# Nanobody design review: a protein kinase from Streptococcus suis

Target sequence: MDQWMRDFEERQRHDELKQKMDAQTSAMNSQAIALQKQNNILQKEHERQIEKEFKDRIFQLRLHLAQVTDESQRFVIQQMLSEAEEDYENYQIKESKLRNVWQTQKDERYG

Starting nanobody, numbered sequentially along the chain: QVQLQESGGGLVQPGGSLRLSCAASGTGFEYRSMGWYRQAPGKERELVASILSSGRTRYAESVEGRFTISRDNVKNTLYLQMNSLKPEDTAMYYCRDILATSWGQGTQVTVSS

Here is the predicted structure of the unmutated complex.
């Protein structure tokens, strides 16, 4: 094979391989972007469900308090409400810290 | 439906004090966990202080020792006593039930020399 012909063919194979690799890389990037969008949607739906569960529990406990007349039952429901509200506040603080990941502050503690 | 009205903001020099009020209408105020939040321009709203239905209080680290949250269940009013104010405390302040989905107009606090 002529030296010029061999060099020409080698360059053509190199260019063809690079073009295939670039196309594959572009396809992989497009798939990664699509997967990230789907993951973001599912994460937002999950967060919305979690927040709804906290709010529904608190709302139901407040409804029970409005209906209860027995003081022993009222005390128990008040304790359950306080715990549920604390849990929701802790969840909200955690989510706020995740949005501000470069801030280093701890959860606020109360006595 | 519970309605909330913030008041008591204003312009104050560094080191000064203000007391914010949040008047609530409706029933069941004593069983509500309430909070004060603030938002400086270009920043997200942040929890400043909360008081649970049990009476337990919490404070953001940046205000602990300077701010005091309290409530008056007879007047259906939430308070925030702000002492030793700093320019960093400049923000719109809001009160809210922990379950609320909306915000009121708030009350502006500006700390400037």
């Amino acid at each position: 094979m002529d030296q010029w012909m061999r060099d020409f063919e080698e360059r053509q194979r190199h260019d063809e391989l690079k073009q295939k690799m670039d196309a594959q890389t572009s396809a992989m990037n497009s798939q990664a972007i699509a997967l990230q969008k789907q993951n973001n949607i599912l994460q937002k739906e999950h967060e919305r469900q979690i927040e709804k569960e906290f709010k529904d529990r608190i709302f139901q406990l407040r409804l029970h308090l409005a209906q209860v007349t027995d003081e022993s039952q009222r005390f128990v429901i008040q304790q359950m409400l306080s715990e549920a509200e604390e849990d929701y506040e802790n969840y909200q603080i955690k989510e706020s810290k995740l949005r501000n990941v470069w801030q280093t502050q701890k959860d606020e503690r109360y006595g | 439906q519970v309605q909330l009205q913030e008041s008591g903001g204003g312009l104050v020099q560094p080191g000064g004090s203000l007391r914010l009020s949040c008047a609530a209408s409706g029933t069941g105020f004593e069983y509500r966990s309430m909070g004060w939040y603030r938002q400086a321009p270009g920043k997200e709203r942040e929890l400043v202080a909360s008081i649970l239905s049990s009476g337990r209080t919490r404070y953001a680290e940046s205000v602990e020792g300077r701010f005091t949250i309290s409530r008056d269940n007879v007047k259906n009013t939430l308070y925030l006593q702000m002492n030793s104010l700093k320019p960093e405390d400049t923000a719109m302040y809001y009160c809210r039930d922990i379950l609320a989905t909306s915000w009121g107009q708030g009350t502006q606090v500006t700390v400037s020399s």

All structures and binding effects described here were computed, and none was measured.

## CDR3 and CDR2

Step 1 introduced tryptophan in place of Leu99, in the nanobody's CDR3, and produced a predicted loss in binding. Neither the starting design nor the variant had a reliable pose, so contacts could not explain the loss.

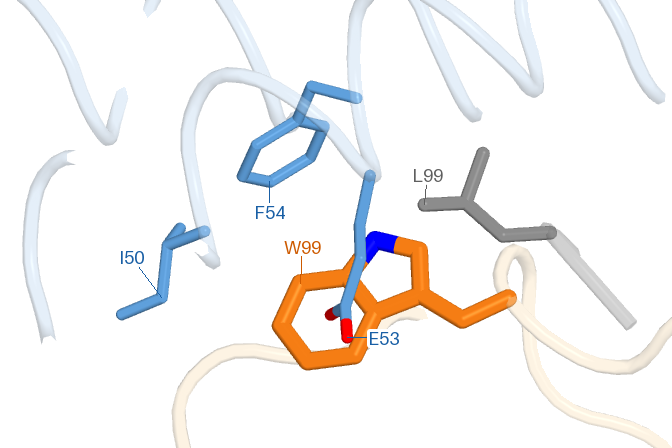
Tryptophan in place of Leu99 near target Ile50, Glu53 and Phe54, with the old binder laid onto the new pose (old side chain gray, new one orange, target residues blue). Throughout, dashed lines are the polar contacts of just the one model drawn; a bond that most other predictions lack is treated as absent in the text.

Step 2 put asparagine in place of Tyr59 in CDR2, with threonine in place of Ala100 and alanine in place of Thr101 in CDR3. Predicted binding was essentially unchanged. The pose remained uncertain, and the starting design stayed the parent.

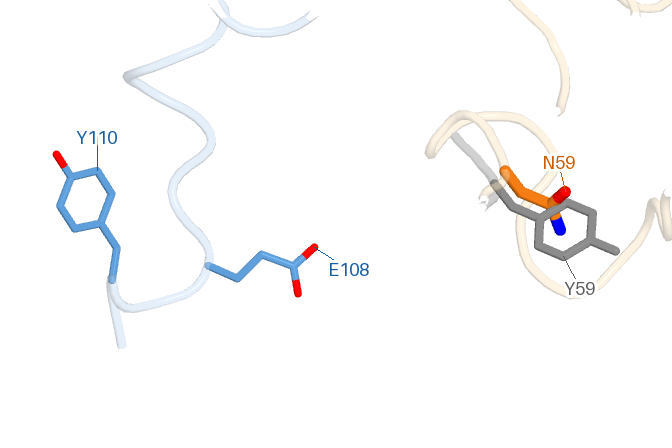
Asparagine in place of Tyr59, with target Glu108 and Tyr110.

In step 3, asparagine in place of Arg58 in CDR2 seemed to hurt predicted binding. Again there was no dependable pose to interpret.

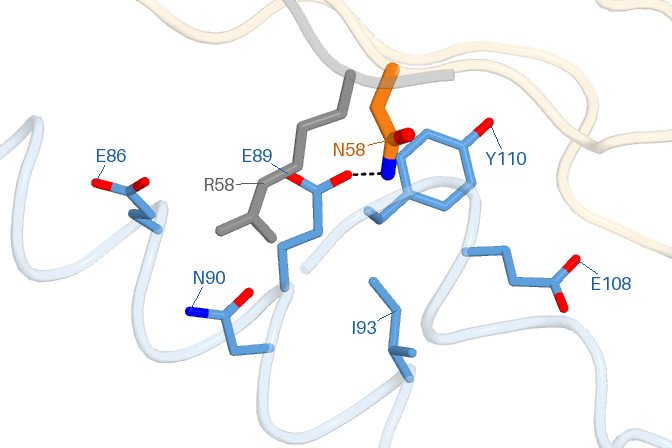
Asparagine in place of Arg58, with target residues including Glu86, Glu89 and Asn90.

## CDR1 position 29, then positions 58 and 99

Step 4 tried alanine in place of Phe29 in CDR1, and the predicted verdict was stabilizing for binding. A pose could now be made out, although Ala29 had no consistent contact with the target. The benefit was presumably indirect, perhaps through the loop's shape. This variant became the parent.

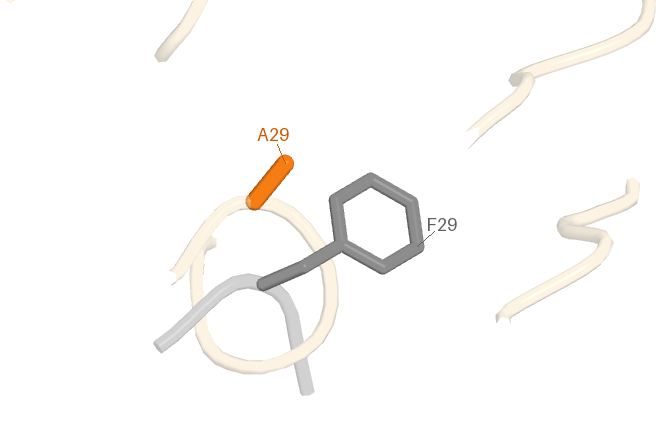
Alanine in place of Phe29, with no target residue near enough to draw.

Step 5 swapped in asparagine in place of Arg58 on this new parent, leaving a weaker predicted binder. The arginine had formed a salt bridge with target Glu89, hydrogen-bonded to Asn90 and the Glu86 backbone, and rested against Glu86. The variant had no reliable pose, plausibly because short, neutral asparagine could not hold this acidic patch.

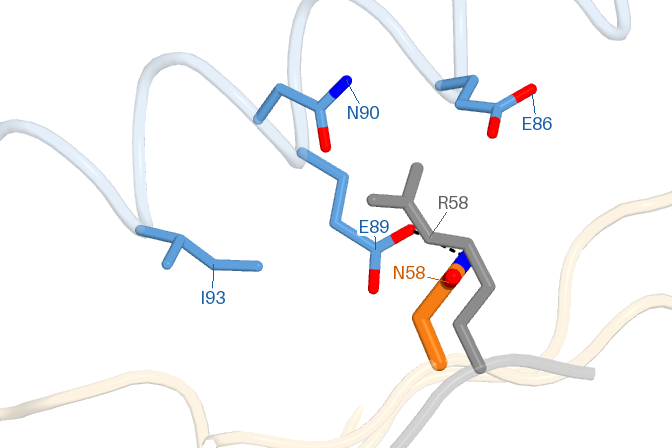
Asparagine in place of Arg58, with target Glu86, Glu89, Asn90 and Ile93.

With tyrosine in place of Leu99 in step 6, predicted binding suffered badly. Leucine had nestled against target Lys55, Ile58, Phe59 and Arg62, a surface of hydrophobic side chains and the greasy stems of charged ones. Tyrosine's polar hydroxyl may have suited it poorly, but the variant gave no trustworthy pose to check.

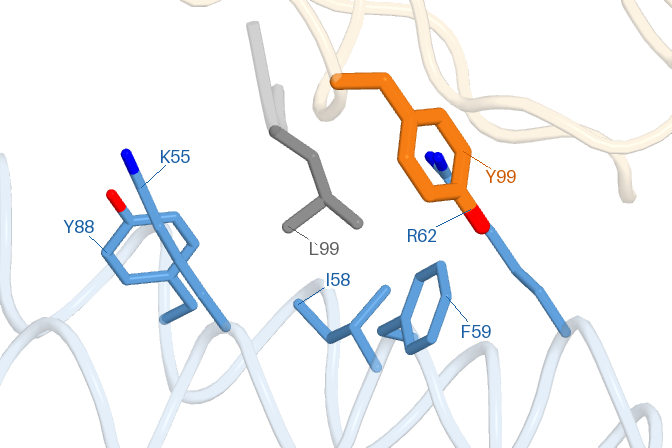
Tyrosine in place of Leu99, laid onto the earlier design's pose, with target Lys55, Ile58, Phe59 and Arg62.

Step 7, histidine in place of Arg58, produced a large predicted loss in binding. The pose became uncertain, with no clear replacement for arginine's contacts to target Glu86, Glu89 and Asn90. Histidine is shorter and mostly uncharged at neutral pH, which again suggested a need for reach and positive charge.

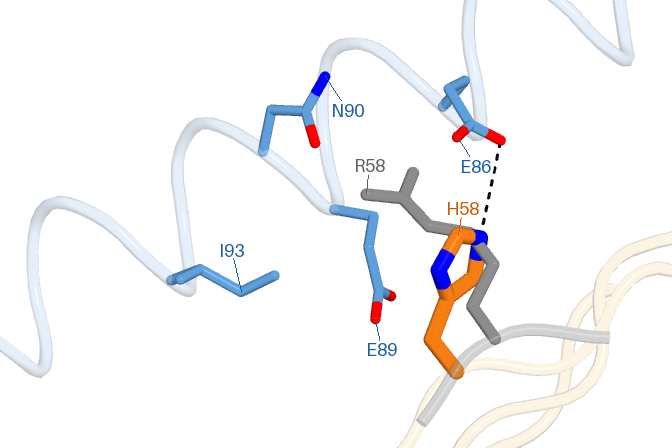
Histidine in place of Arg58, with target Glu86, Glu89 and Asn90.

## CDR1 and CDR2 around target Glu85

In step 8, the variant with glycine in place of Ser33 in CDR1 was greatly improved in predicted binding. Serine had leaned on target Glu85, whereas glycine hydrogen-bonded to it through the backbone. Binder Tyr31 gained packing against target Arg62, while binder Leu52 and Ser54 picked up contacts with target Ser82. Binder Glu44 lost its salt bridge to target Arg99, and binder Ser53 lost a hydrogen bond to Glu85. Removing the side chain probably let the loops settle closer to the helix. Gly33 was carried forward.

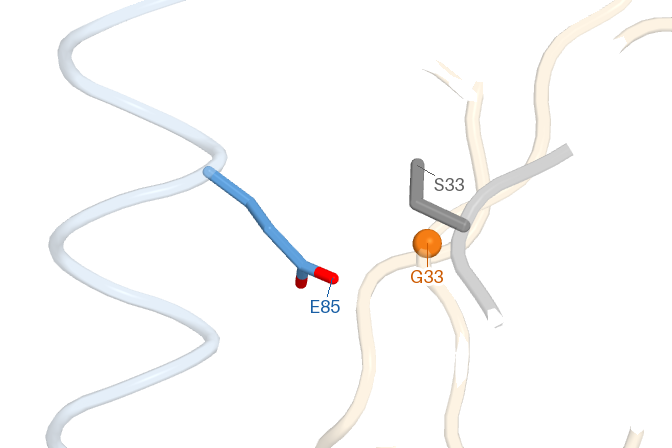
Glycine in place of Ser33, with target Glu85.

Step 9 combined tyrosine in place of Arg32 in CDR1, threonine in place of Ser53 in CDR2 and aspartate in place of Thr101 in CDR3. Together they seemed to help predicted binding, and the variant became the parent.

Arg32 had placed a positive charge beside target Arg62, while tyrosine packed against Arg62 and Leu81 without that repulsion. Thr53 kept backbone hydrogen bonds to target Ser82 and Glu85, traded the one to Gln78 for packing, and added a side-chain hydrogen bond to Glu85. Asp101 formed a salt bridge with target Lys55, which threonine had only grazed. Elsewhere, binder Glu30 gained contacts with target Leu65 and Arg74 and the Glu44 salt bridge returned, while binder Tyr31 and Leu99 lost some packing. No single mutation could be given the credit.

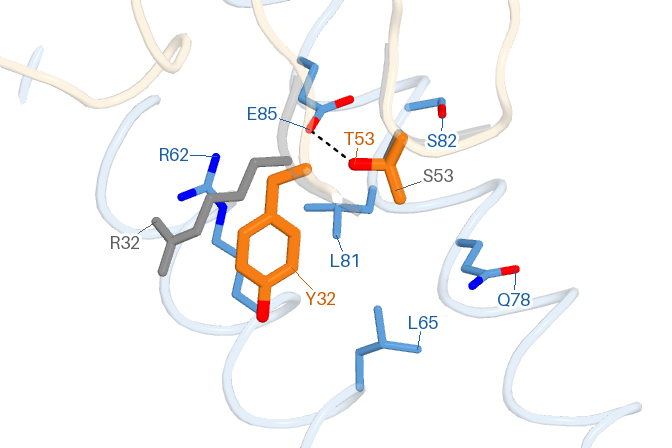
Threonine in place of Ser53 and tyrosine in place of Arg32, with target Arg62, Gln78, Leu81, Ser82 and Glu85.

Step 10 put leucine in place of Gly33, isoleucine in place of Leu52 and leucine in place of CDR3's Arg96. The predicted verdict was strongly destabilizing for binding. The nanobody took a different pose, with Leu33 and Ile52 against target Leu98 instead of their former partners, Glu85 and Ser82. Position 96 lost its faint contact with target Gln92. Crowding at position 33 would fit step 8, but the mutations were not tested separately.

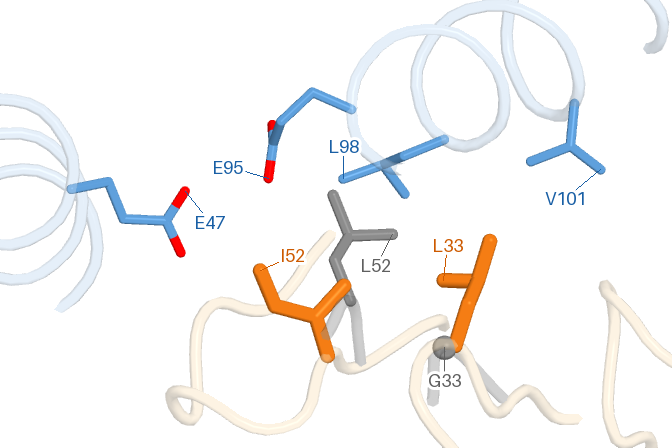
Isoleucine in place of Leu52 and leucine in place of Gly33, with the old binder laid onto the new pose near target Glu95, Leu98 and Val101.

Swapping in isoleucine in place of Thr53 in step 11 left a much weaker predicted binder. Isoleucine packed against target Leu81, Ser82 and Glu85, but lost the side-chain hydrogen bond to Glu85, the backbone bond to Ser82 and the contact with Gln78. The pose shifted, suggesting that a larger, nonpolar side chain fitted poorly here.

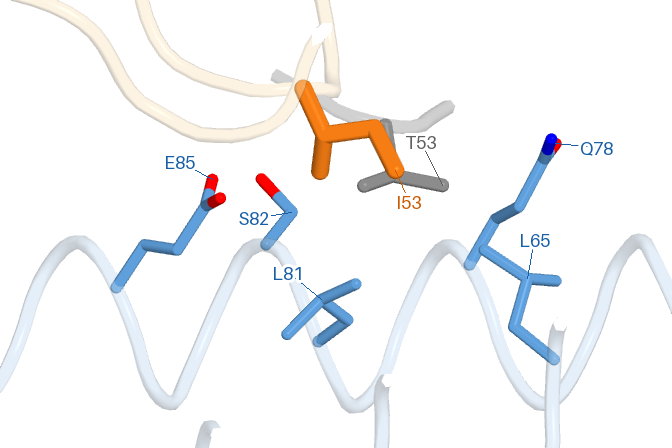
Isoleucine in place of Thr53, with target Gln78, Leu81, Ser82 and Glu85.

With aspartate in place of Tyr32 in step 12, predicted binding suffered. A negative charge might have been expected to suit target Arg62, but the nanobody adopted another pose, with Asp32 pairing with target Arg57 and touching Met80. The ring's packing against Arg62 and Leu81 apparently mattered more than an opposite charge.

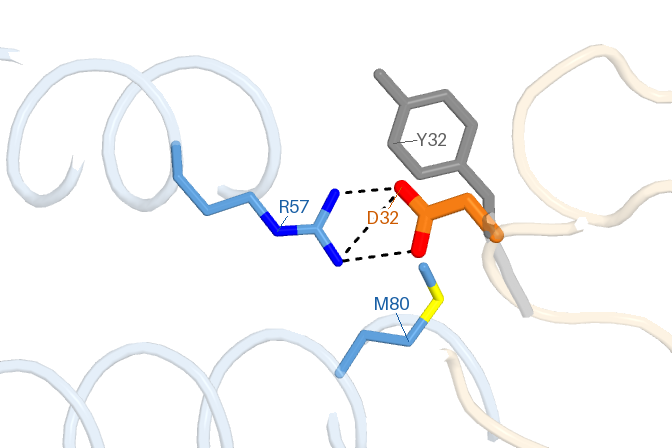
Aspartate in place of Tyr32, with the old binder laid onto the new pose near target Arg57 and Met80.

## Binder positions 54, 30 and 53

Step 13, valine in place of Ser54 in CDR2, produced no net change in predicted binding. Valine kept the backbone hydrogen bond to target Ser82 and exchanged the side-chain bond for packing against Gln78, Gln79 and Ser82. The trade appeared even, and the parent was retained.

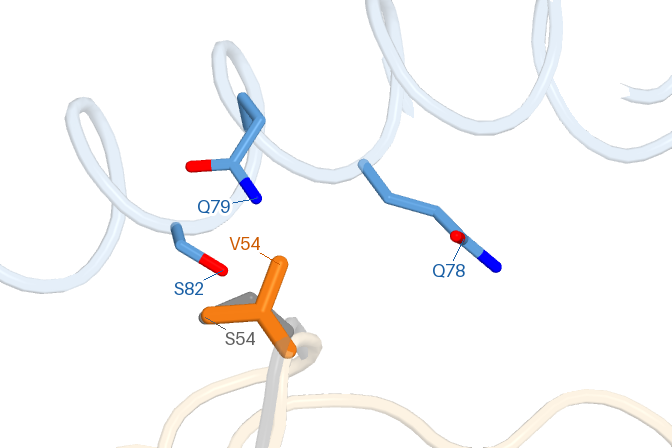
Valine in place of Ser54, with target Gln78, Gln79 and Ser82.

In step 14, the variant with isoleucine in place of Glu30 in CDR1 was about unchanged in predicted binding. Glutamate had touched target Leu65 and formed a salt bridge with Arg74, while isoleucine made no lasting contact. Those interactions seemed to be worth little, as is common for exposed salt bridges.

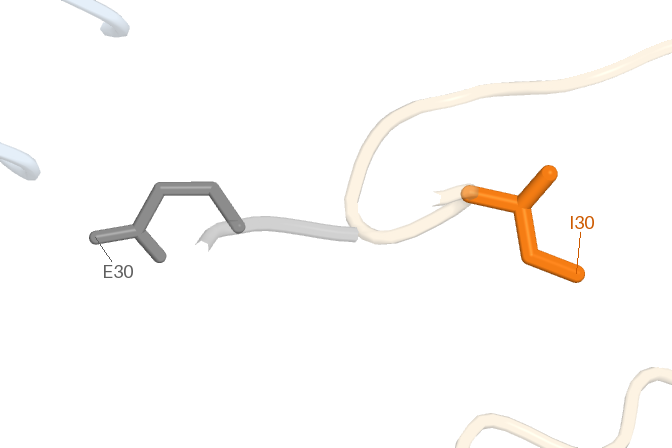
Isoleucine in place of Glu30, with the old binder laid onto the new pose and no target residue near enough to draw.

Step 15, valine in place of Thr53, seemed to hurt predicted binding. Valine has nearly threonine's shape and still packed against target Gln78 and Leu81, but the side-chain hydrogen bond to Glu85 and the backbone bond to Ser82 disappeared. This pointed to a role for the hydroxyl, with isoleucine's extra bulk perhaps explaining its larger loss.

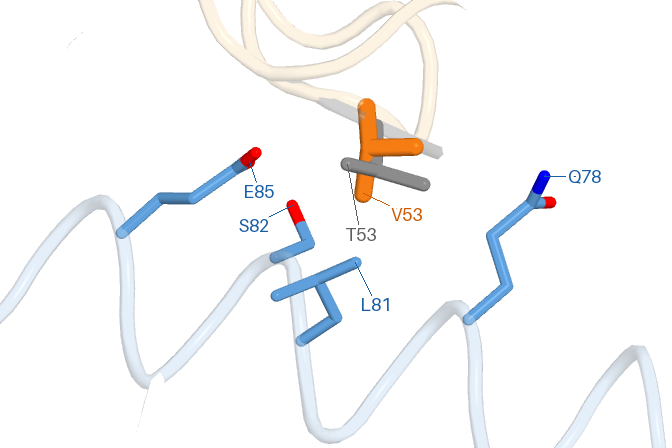
Valine in place of Thr53, with target Gln78, Leu81, Ser82 and Glu85.

Step 16 tried glutamine in place of Glu30, and the predicted verdict was neutral for binding. Like isoleucine, it gave up the contacts with target Leu65 and Arg74 at no evident cost. The parent kept Glu30.

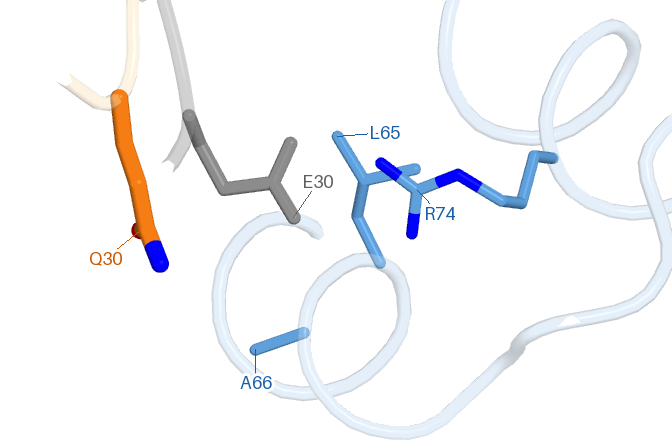
Glutamine in place of Glu30, with target Leu65, Ala66 and Arg74.

## Binder positions 99 and 58

Swapping in tryptophan in place of Leu99 in step 17 left an about equally good predicted binder, and leucine was retained. Tryptophan covered the same target residues, Lys55, Ile58, Phe59 and Arg62, and added hydrogen bonding to Lys55. Possibly offsetting this, binder Ile98 lost contact with target Tyr88, and binder Asp101 came near the like charge of target Glu51. The same mutation had been unfavorable in step 1, so tolerance of a large ring seemed to depend on the rest of the design.

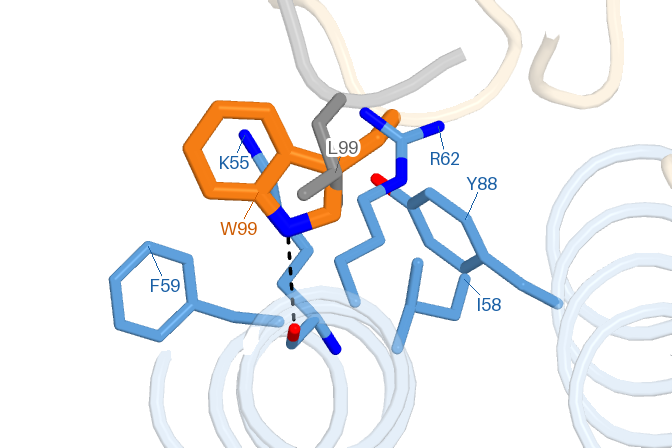
Tryptophan in place of Leu99, with target Lys55, Ile58, Phe59, Arg62 and Tyr88.

With asparagine in place of Arg58 in step 18, predicted binding suffered. Asparagine hydrogen-bonded to target Glu86 and Glu89, but arginine's salt bridges to both and its hydrogen bond to Asn90 were gone. Binder Glu30 and Tyr32 also lost contacts. Neutral hydrogen bonds were apparently no substitute for the charge.

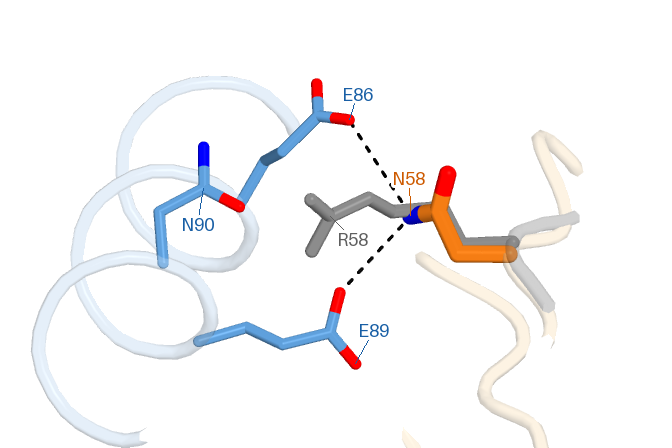
Asparagine in place of Arg58, with target Glu86, Glu89 and Asn90.

## The interface as a whole

The best design came from step 9 and carried Ala29, Tyr32, Gly33, Thr53 and Asp101. Its predicted binding was far better than the start's, although the modelled interface was only moderately certain.

Final sequence: QVQLQESGGGLVQPGGSLRLSCAASGTGAEYYGMGWYRQAPGKERELVASILTSGRTRYAESVEGRFTISRDNVKNTLYLQMNSLKPEDTAMYYCRDILADSWGQGTQVTVSS

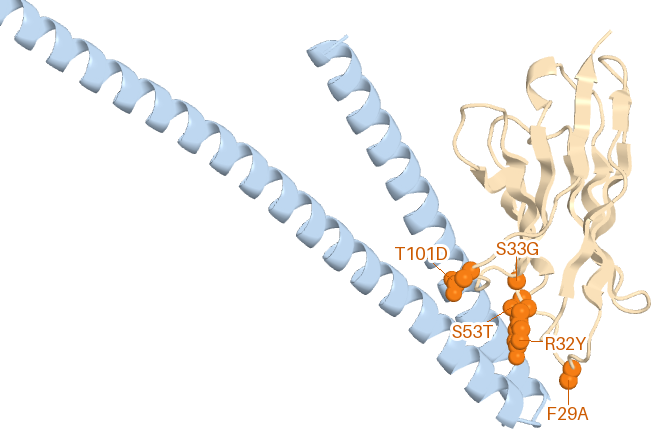
The final complex, with the target pale blue, the binder pale orange and side chains that differ from the start as orange spheres.

The predictions favored a binder that lay close to the helical face around target Glu85, with glycine at binder position 33 and a small hydroxyl side chain, threonine, at 53. They favored arginine at 58 for the acidic patch of target Glu86 and Glu89, tyrosine at 32 against target Arg62 and Leu81, and alanine over phenylalanine at 29. Leucine at 99 suited the surface around target Ile58 and Phe59, where tryptophan at best matched it. Binder Arg56, Asp97 and Asp101 complemented target Glu86, Arg62 and Lys55 respectively, though none was tested alone.

Binder positions 30 and 54 tolerated the changes tried. The predictions argued against shorter, neutral residues at 58, nonpolar ones at 53, aspartate at 32, tyrosine at 99 and, less certainly, a bulky side chain at 33.